Shaping a nanobody against a Schaalia metallo-endopeptidase

A tyrosine on a loop of the target offers a binder both an aromatic ring to lie against and polar atoms for hydrogen bonding. Beside it run strands bearing isoleucine and leucine side chains, and a helical methionine extends this nonpolar surface. The target is an ImmA/IrrE family metallo-endopeptidase from an unclassified Schaalia, possibly just one domain of it, and the binder is a nanobody. All structures and effects described here are model predictions, untested by experiment.

Target sequence: MKLHEVEDAIAAHGVDIIETEYVADGIWGCYMKPMRLILVRHGLTHAARTATLLHELEHVKNGDEGHQSPRAEARINRRVARTLIAPDDWAAATRAHMQPTVEGLAVELDVPVWVVVAYVESLSLFM

Starting nanobody: QVQLQESGGGLVQAGGSLRLSCAASGNISSIDLMGWYRQAPGKEREFVAAIDSGGNATYADSVKGRFTISRDNAKNTVYLQMNSLKPEDTAVYYCASIYNNYWGQGTQVTVSS

Modelled complex:
Amino acid sequence: MKLHEVEDAIAAHGVDIIETEYVADGIWGCYMKPMRLILVRHGLTHAARTATLLHELEHVKNGDEGHQSPRAEARINRRVARTLIAPDDWAAATRAHMQPTVEGLAVELDVPVWVVVAYVESLSLFM
Amino acid sequence: QVQLQESGGGLVQAGGSLRLSCAASGNISSIDLMGWYRQAPGKEREFVAAIDSGGNATYADSVKGRFTISRDNAKNTVYLQMNSLKPEDTAVYYCASIYNNYWGQGTQVTVSS
């Protein structure tokens, strides 16, 4: 999905997006359901912003409010990763490297590191 | 325990200006994200503007270029300067402490054509 498509989907749910430097430490974004807002960290790369907003859009679709379990968050992250990484692109990227690292694959695939990690996790769940 | 009190609403002709104030009292965090929402009759409350403690502001598309949010941290007060007002800006305007989910009681803004 392209960034503008994610932004359009969020708007279709009646949710506004604001950028701030004052998102919680270590967090790139959050969905504040009572305020109908997604907060996103200012200064994210195009790739990081796309992945962050797609993650928050899953919370919007679920109607989530407040803390979600680590299992629920991980499920969302795997869905985001499967949306952002096509299987053919994954196969090409892993073949392009003698010993691929998560960081190297993230650069090659133009996604945040956490997306690569979630993609790998989603593959193991098919076993 | 935070109380938010809006003031500055009223009746104004289209093209006119109003300045809303929101005074915060109690234990409010200096890092809090402060905002304005509005609710027109028969409609859902909608986002208007927000400002973080560093002064970075965000606006709804419908008000960009006409409204300016500002804050005075020493007075714990947030302002909304509303210029070039239109009849569709008619609403009750609410101040919000976004991180704490506190709301003011609202101030009526009515823009006549």
């Amino acid at each position: 999905m392209k960034l503008h498509e994610v932004e359009d989907a969020i708007a279709a749910h009646g949710v506004d997006i604001i950028e701030t430097e004052y998102v919680a430490d270590g967090i790139w974004g959050c969905y504040m359901k009572p305020m109908r807002l997604i907060l996103v960290r200012h200064g994210l790369t195009h790739a990081a912003r796309t992945a962050t907003l797609l993650h928050e859009l899953e919370h919007v679709k679920n109607g989530d409010e407040g803390h979600q379990s680590p299992r629920a968050e991980a499920r969302i992250n795997r869905r985001v990763a499967r949306t952002l990484i096509a299987p053919d692109d994954w196969a090409a990227a892993t073949r392009a490297h003698m010993q691929p690292t998560v960081e190297g694959l993230a650069v090659e695939l133009d996604v945040p590191v956490w997306v690569v990690v979630a993609y790998v996790e989603s593959l193991s769940l098919f076993m | 325990q935070v109380q938010l009190q809006e003031s500055g609403g009223g009746l104004v002709q289209a093209g006119g200006s109003l300045r809303l104030s929101c005074a915060a009292s109690g234990n409010i965090s200096s890092i809090d994200l402060m905002g304005w929402y509005r609710q027109a009759p028969g409609k859902e409350r909608e986002f208007v503007a927000a400002i973080d403690s560093g002064g970075n502001a965000t606006y709804a598309d419908s008000v960009k270029g006409r409204f300016t949010i500002s804050r005075d941290n020493a007075k714990n007060t947030v302002y909304l300067q509303m210029n070039s007002l239109k009849p569709e800006d008619t609403a009750v305007y609410y101040c919000a402490s976004i991180y704490n989910n506190y709301w003011g009681q609202g101030t009526q803004v009515t823009v006549s054509s």

Residues are numbered sequentially along each chain, without an antibody numbering scheme. The nanobody initially uses its framework as well as its CDR loops. Its Tyr37 packs on the target's Met35 and hydrogen bonds to that residue's backbone, while its Phe47 lies against the target's Asp16, Ile18 and Leu37. Every mutation below is in the nanobody, and each trial is compared with the template, the best design up to that point.

Trial 1 is Asp52Pro, in CDR2. The aspartate hydrogen bonds to the target's Thr20 and packs against Tyr22, the loop tyrosine. Predicted affinity falls, and the variant has no reliable binding pose. Proline cannot make the same side-chain bond and also restricts the backbone, either of which could unsettle the loop.

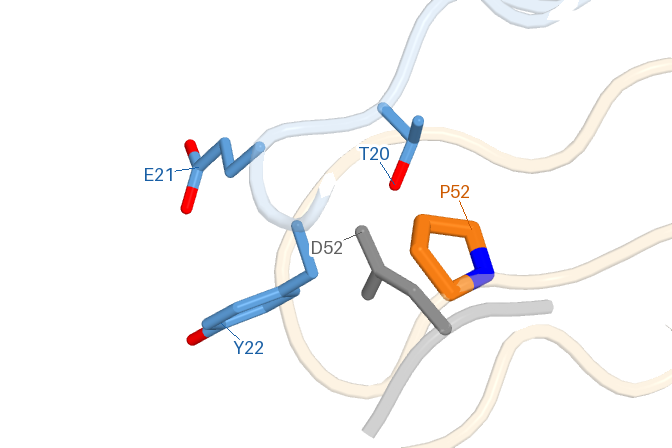
Asp52Pro near the target's Thr20 and Tyr22, with the old side chain in gray, the new one in orange and target residues in blue. Only one of the repeated predictions is pictured each time, with dashes for its possible hydrogen bonds; the text counts only contacts that most of the models share.

Trial 2 combines Asp52Lys + Ser53Pro + Tyr99Phe. Beside Asp52, Ser53 grazes the target's Tyr22, while Tyr99 in CDR3 hydrogen bonds to the backbone of Tyr22 and packs on Leu39. The result is a fall in predicted affinity, with no dependable pose. A reversed charge, a stiffer loop and a missing hydroxyl are all possible causes.

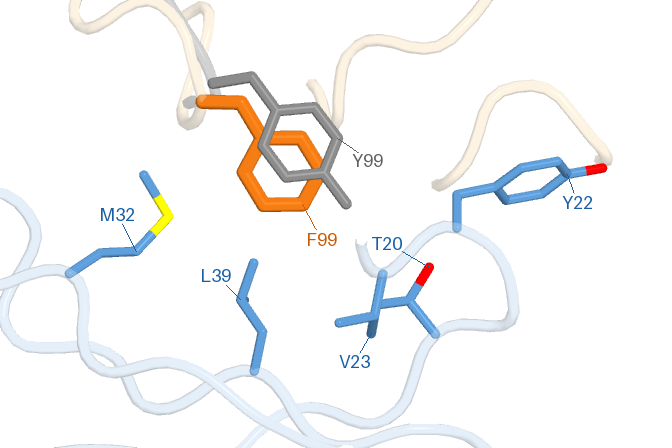
Tyr99Phe with the target's Tyr22, Met32 and Leu39.

In trial 3, Leu33Phe replaces a CDR1 leucine that rests on the target's Leu39. Predicted affinity drops, and the complex cannot be placed with confidence. Both side chains are hydrophobic, so the larger, rigid ring probably has the wrong shape for the space.

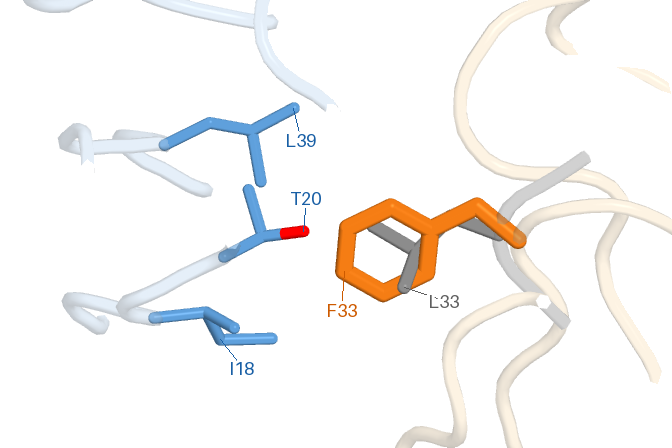
Leu33Phe with the target's Ile18, Thr20 and Leu39.

Trial 4, Asp52Trp, returns to the aspartate that meets the target's Thr20 and Tyr22. Modelled affinity falls and the pose becomes uncertain. An indole might in principle stack on a tyrosine, but it may be too bulky here.

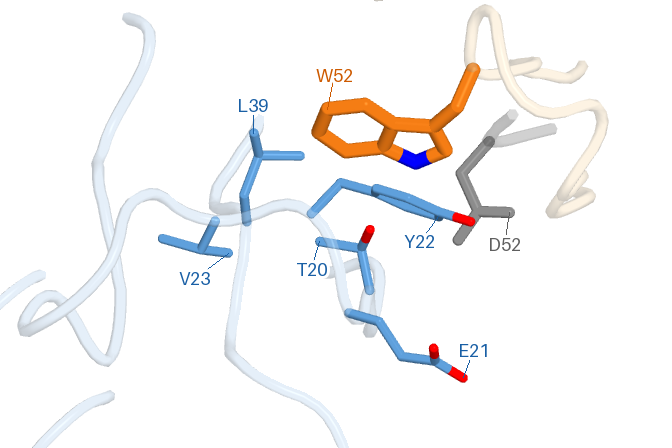
Asp52Trp with the target's Thr20, Glu21 and Tyr22.

Trial 5 makes Tyr99Leu, removing the side chain that packs on the target's Leu39 and bonds to the backbone of Tyr22. Predicted affinity rises, and this variant becomes the template. Leu99 only brushes the target's Tyr22, Met32 and Leu39. Elsewhere, the nanobody's Asp32 now packs on Tyr22 and its Ser53 hydrogen bonds to it, although Asp52 loses its bond to Thr20. The smaller side chain may let CDR1 and CDR2 settle around the target's tyrosine.

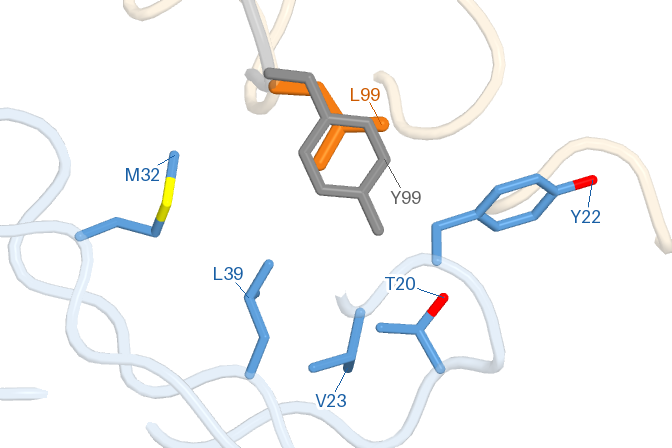
Tyr99Leu with the target's Tyr22, Met32 and Leu39.

Trial 6 brings together Asp32Ala + Leu33Tyr + Thr58Gly. In the template, Asp32 touches the target's Tyr22, Leu33 touches Ile18 and Leu39, and Thr58 in CDR2 touches Ile18. Predicted affinity falls sharply, leaving no credible pose. The ring at position 33 recalls trial 3, but two packing side chains are also cut back, so the cause cannot be singled out.

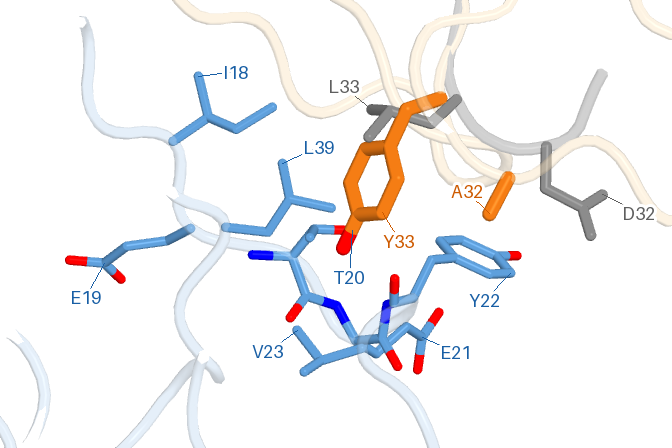
Leu33Tyr and Asp32Ala with the target's Ile18, Tyr22 and Leu39.

Trial 7, Ser53Ile, changes the serine that now hydrogen bonds to the target's Tyr22. Predicted affinity is essentially unchanged, and the template stays as it is. Ile53 packs on the tyrosine instead, and the nanobody's Ala50 gains contact with the target's Ile18. The added packing seems roughly to repay the lost bond.

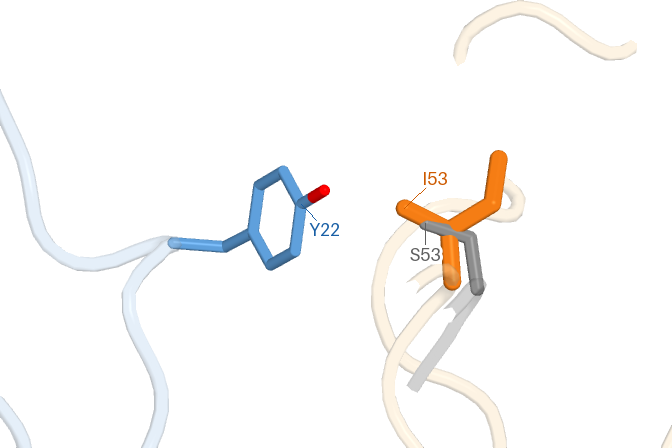
Ser53Ile beside the target's Tyr22.

In trial 8, Ile98Leu alters a CDR3 residue packed against the target's Met35 and Leu37. Predicted affinity falls steeply, and no pose can be trusted. The two side chains are isomers, so size and hydrophobicity hardly explain this. Isoleucine's branch next to the backbone may be needed to fit the surface or to hold the loop in shape.

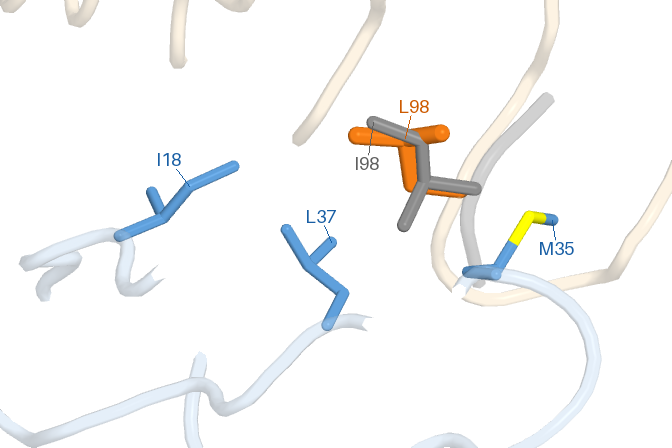
Ile98Leu with the target's Met35 and Leu37.

Trial 9 pairs Asp52Phe + Asn101Met. Asp52 packs on the target's Tyr22, and Asn101 in CDR3 lies against Pro34 and Met35. There is a large fall in predicted affinity and no settled pose. A ring at position 52 may again be hard to accommodate, though the methionine could contribute.

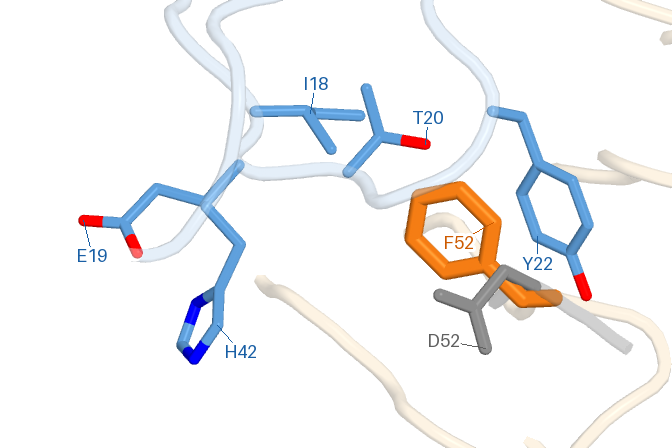
Asp52Phe with the target's Thr20, Tyr22 and His42.

Trial 10 is Ile31Asp + Asn56Ser + Thr58Gly. Ile31 in CDR1 has no lasting contact with the target, Asn56 in CDR2 just reaches its His42, and Thr58 packs on its Ile18. Predicted affinity drops a long way, and the binding mode is unresolved. Glycine at position 58, shared with trial 6, removes a packing side chain and loosens the backbone, which makes it a suspect, although it is not tested alone.

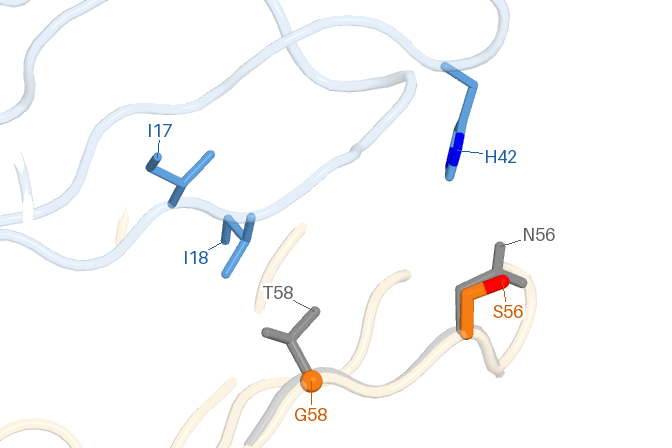
Thr58Gly and Asn56Ser with the target's Ile18 and His42.

Trial 11, Asn56Arg + Thr58Ser, again changes the residues facing the target's His42 and Ile18. Predicted affinity rises, and both mutations enter the template. Arg56 packs on His42 and hydrogen bonds to it, Ser58 keeps the contact with Ile18, and Asp52 regains its bond to the target's Thr20. Arginine's longer reach is a plausible source of the gain, but the two mutations are not separated.

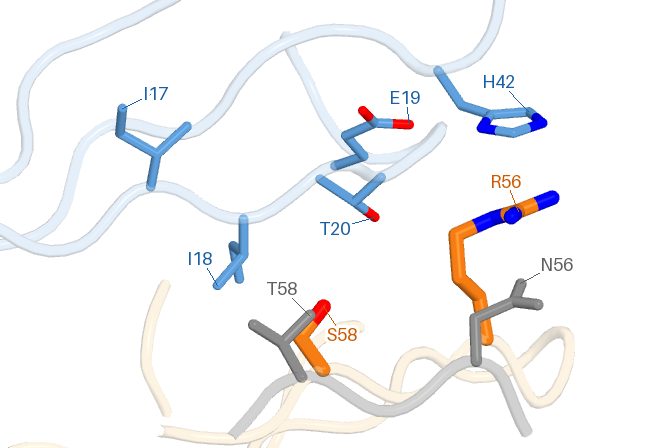
Thr58Ser and Asn56Arg with the target's Ile18, Thr20 and His42.

Trial 12 applies Ser58Arg + Ile98Tyr, where Ser58 meets the target's Ile18 and Ile98 meets Met35 and Leu37. Modelled affinity falls heavily, with no convincing pose. Both replacements are larger and bring polar groups to nonpolar surfaces, so either could disrupt the fit.

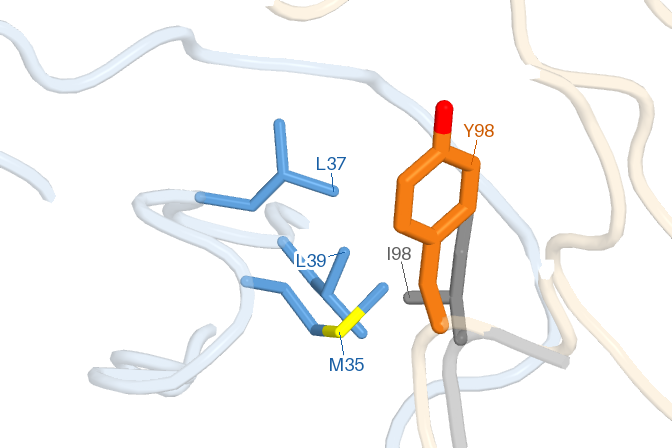
Ile98Tyr with the target's Met35, Leu37 and Leu39.

Trial 13 combines Ser53Ile + Gly54Asp + Asn100Asp. Ser53 hydrogen bonds to the target's Tyr22, Gly54 scarcely contacts it, and Asn100 has no steady partner on the target. Predicted affinity rises, and all three are carried forward. Ile53 packs on Tyr22, Asp54 both packs on it and hydrogen bonds to it, and Asp100 remains without a partner. Lost are the bond from Asp52 to the target's Thr20 and a contact between the nanobody's Trp103 and the target's Pro34. Since Ser53Ile alone was neutral in an earlier template, the gain may come from Asp54 supplying a hydrogen bond while Ile53 supplies packing, though a role for Asp100 cannot be excluded.

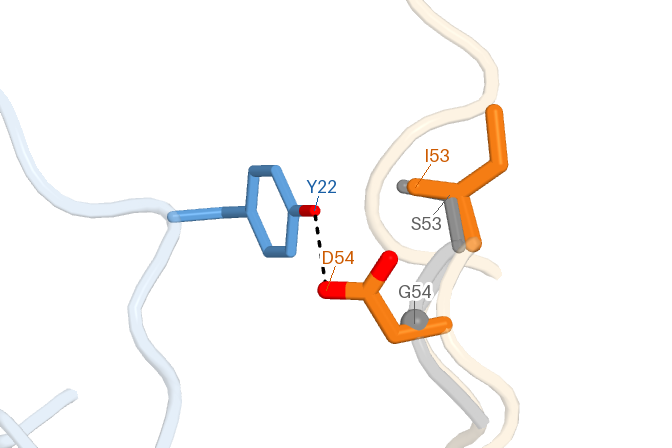
Ser53Ile and Gly54Asp beside the target's Tyr22.

In trial 14, Asp52Tyr replaces an aspartate that now only packs on the target's Tyr22. Predicted affinity falls markedly, and the pose is no longer well defined. With no bond to Thr20 left to lose, the aspartate's compact shape or its role within CDR2 is probably what matters.

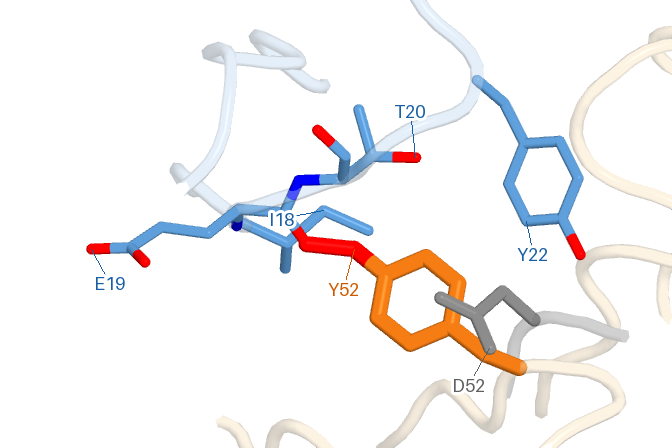
Asp52Tyr with the target's Ile18, Thr20 and Tyr22.

Trial 15, Leu99Tyr, restores the starting residue where leucine lightly touches the target's Tyr22, Met32 and Leu39. The fall in predicted affinity is large, and no reliable pose remains. This agrees with trial 5. The ring was accommodated in the starting design, but it may conflict with the way the loops now gather around Tyr22.

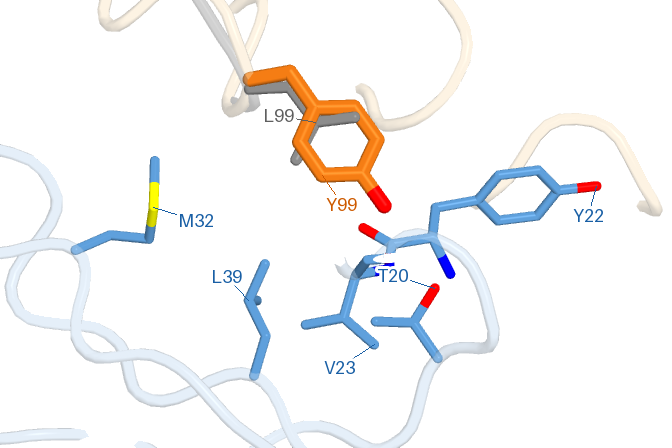
Leu99Tyr with the target's Tyr22, Met32 and Leu39.

Trial 16 is Asp52Trp + Ser97Ala. Asp52 rests on the target's Tyr22, and Ser97 in CDR3 skims Met35. Predicted affinity falls substantially. Trp52 packs on the target's Thr20 and Tyr22, while Ala97 makes no steady contact. The nanobody's Arg56 gains a salt bridge to Glu21, and its Ile98 gains packing on Met32 and Met35. However, its Asp32 and Ile53 both leave Tyr22, and its Leu33 leaves Leu39. The indole appears to make its own contacts at the expense of its neighbors.

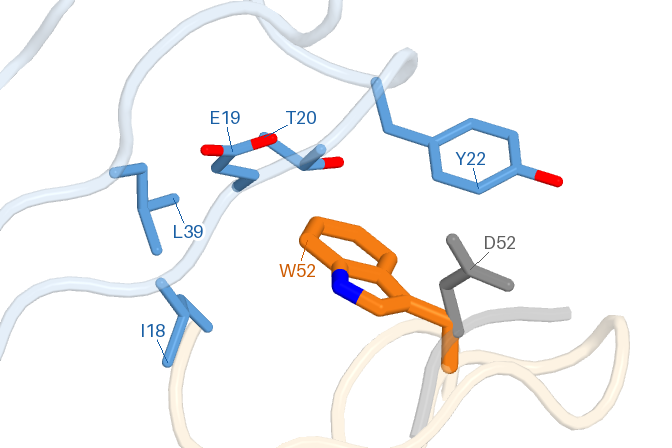
Asp52Trp with the target's Thr20, Tyr22 and Leu39.

Trial 17 pairs Leu33Val + Leu99Arg. Leu33 packs on the target's Ile18 and Leu39, and Leu99 sits loosely by Tyr22, Met32 and Leu39. Predicted affinity drops sharply. The nanobody adopts a different pose, with Val33 on the target's Met35 and Leu37 and Arg99 on Ile18. Shortening one leucine and replacing the other with a charged residue may remove the fit that favored the earlier orientation.

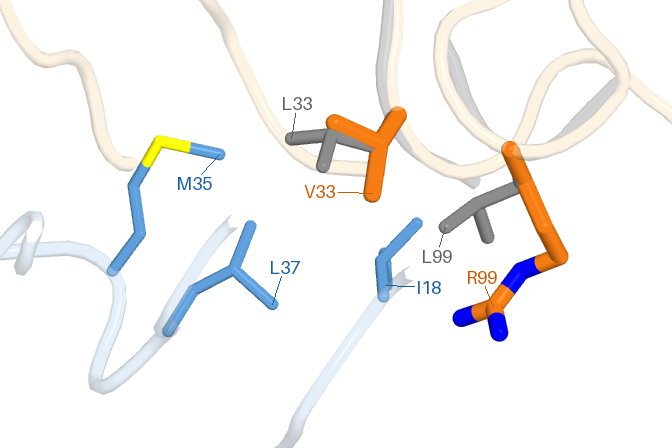
Leu33Val and Leu99Arg with the target's Ile18, Met35 and Leu37.

Trial 18 makes Asp52Glu + Ser97Thr + Ile98Lys. Asp52 contacts the target's Tyr22, Ser97 is at the fringe of Met35, and Ile98 packs on Leu37. Predicted affinity falls far, and the pose is indeterminate. A lysine charge against a leucine is a likely cost, but the other two mutations may share the responsibility.

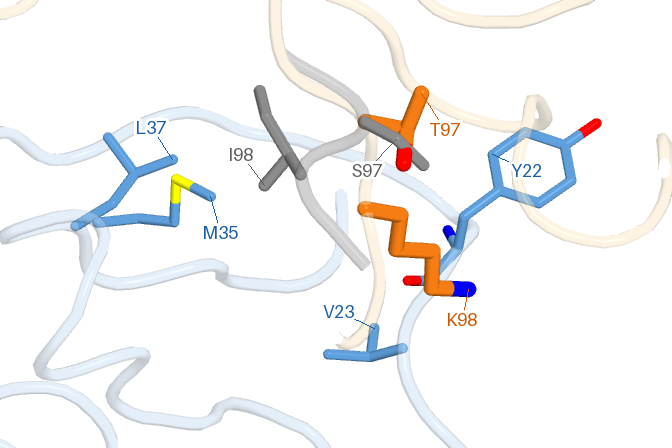
Ile98Lys and Ser97Thr with the target's Met35 and Leu37.

The best design is therefore the template from trial 13, carrying Ser53Ile + Gly54Asp + Asn56Arg + Thr58Ser + Tyr99Leu + Asn100Asp. Its predicted affinity is far above that of the starting nanobody, and its interface is modelled with moderate confidence.

Final nanobody: QVQLQESGGGLVQAGGSLRLSCAASGNISSIDLMGWYRQAPGKEREFVAAIDIDGRASYADSVKGRFTISRDNAKNTVYLQMNSLKPEDTAVYYCASILDNYWGQGTQVTVSS

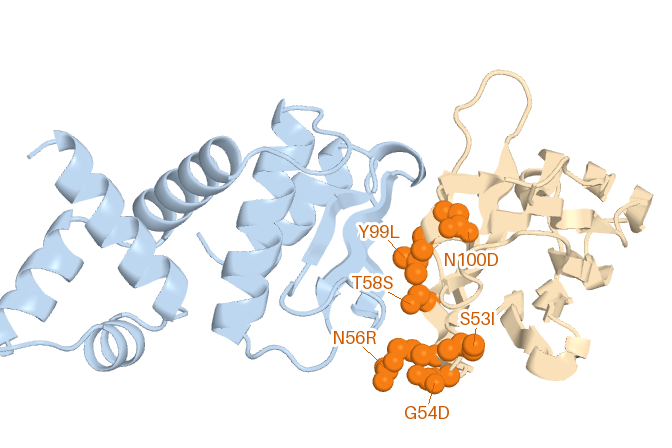
The final complex, with the target in pale blue, the nanobody in pale orange and the side chains that differ from the start as orange spheres.

The predictions favor a binder that surrounds the target's Tyr22 with several modest side chains: Asp32, Asp52 and Ile53 for packing, and Asp54 for a hydrogen bond as well. The target's His42 suits a long hydrogen-bonding residue such as Arg56. The strands call for closely fitted packing, with the binder's Leu33 on Ile18 and Leu39, Ile98 on Leu37, and a small serine or threonine at position 58 on Ile18. The framework residues Tyr37, Phe47 and Trp103, never varied here, cover the target's Met35 and the adjoining strands, while the binder's Asn101 rests on Pro34.

On the binder, the predictions favor leucine over tyrosine at position 99 and argue against aromatic rings at 33 and 52. Every variant that replaces Asp52 or Ile98 loses predicted affinity, even when the change is as mild as isoleucine to leucine. Glycine at 58 and positive charges at 98 or 99 also look unfavorable, although that evidence comes only from combined mutations.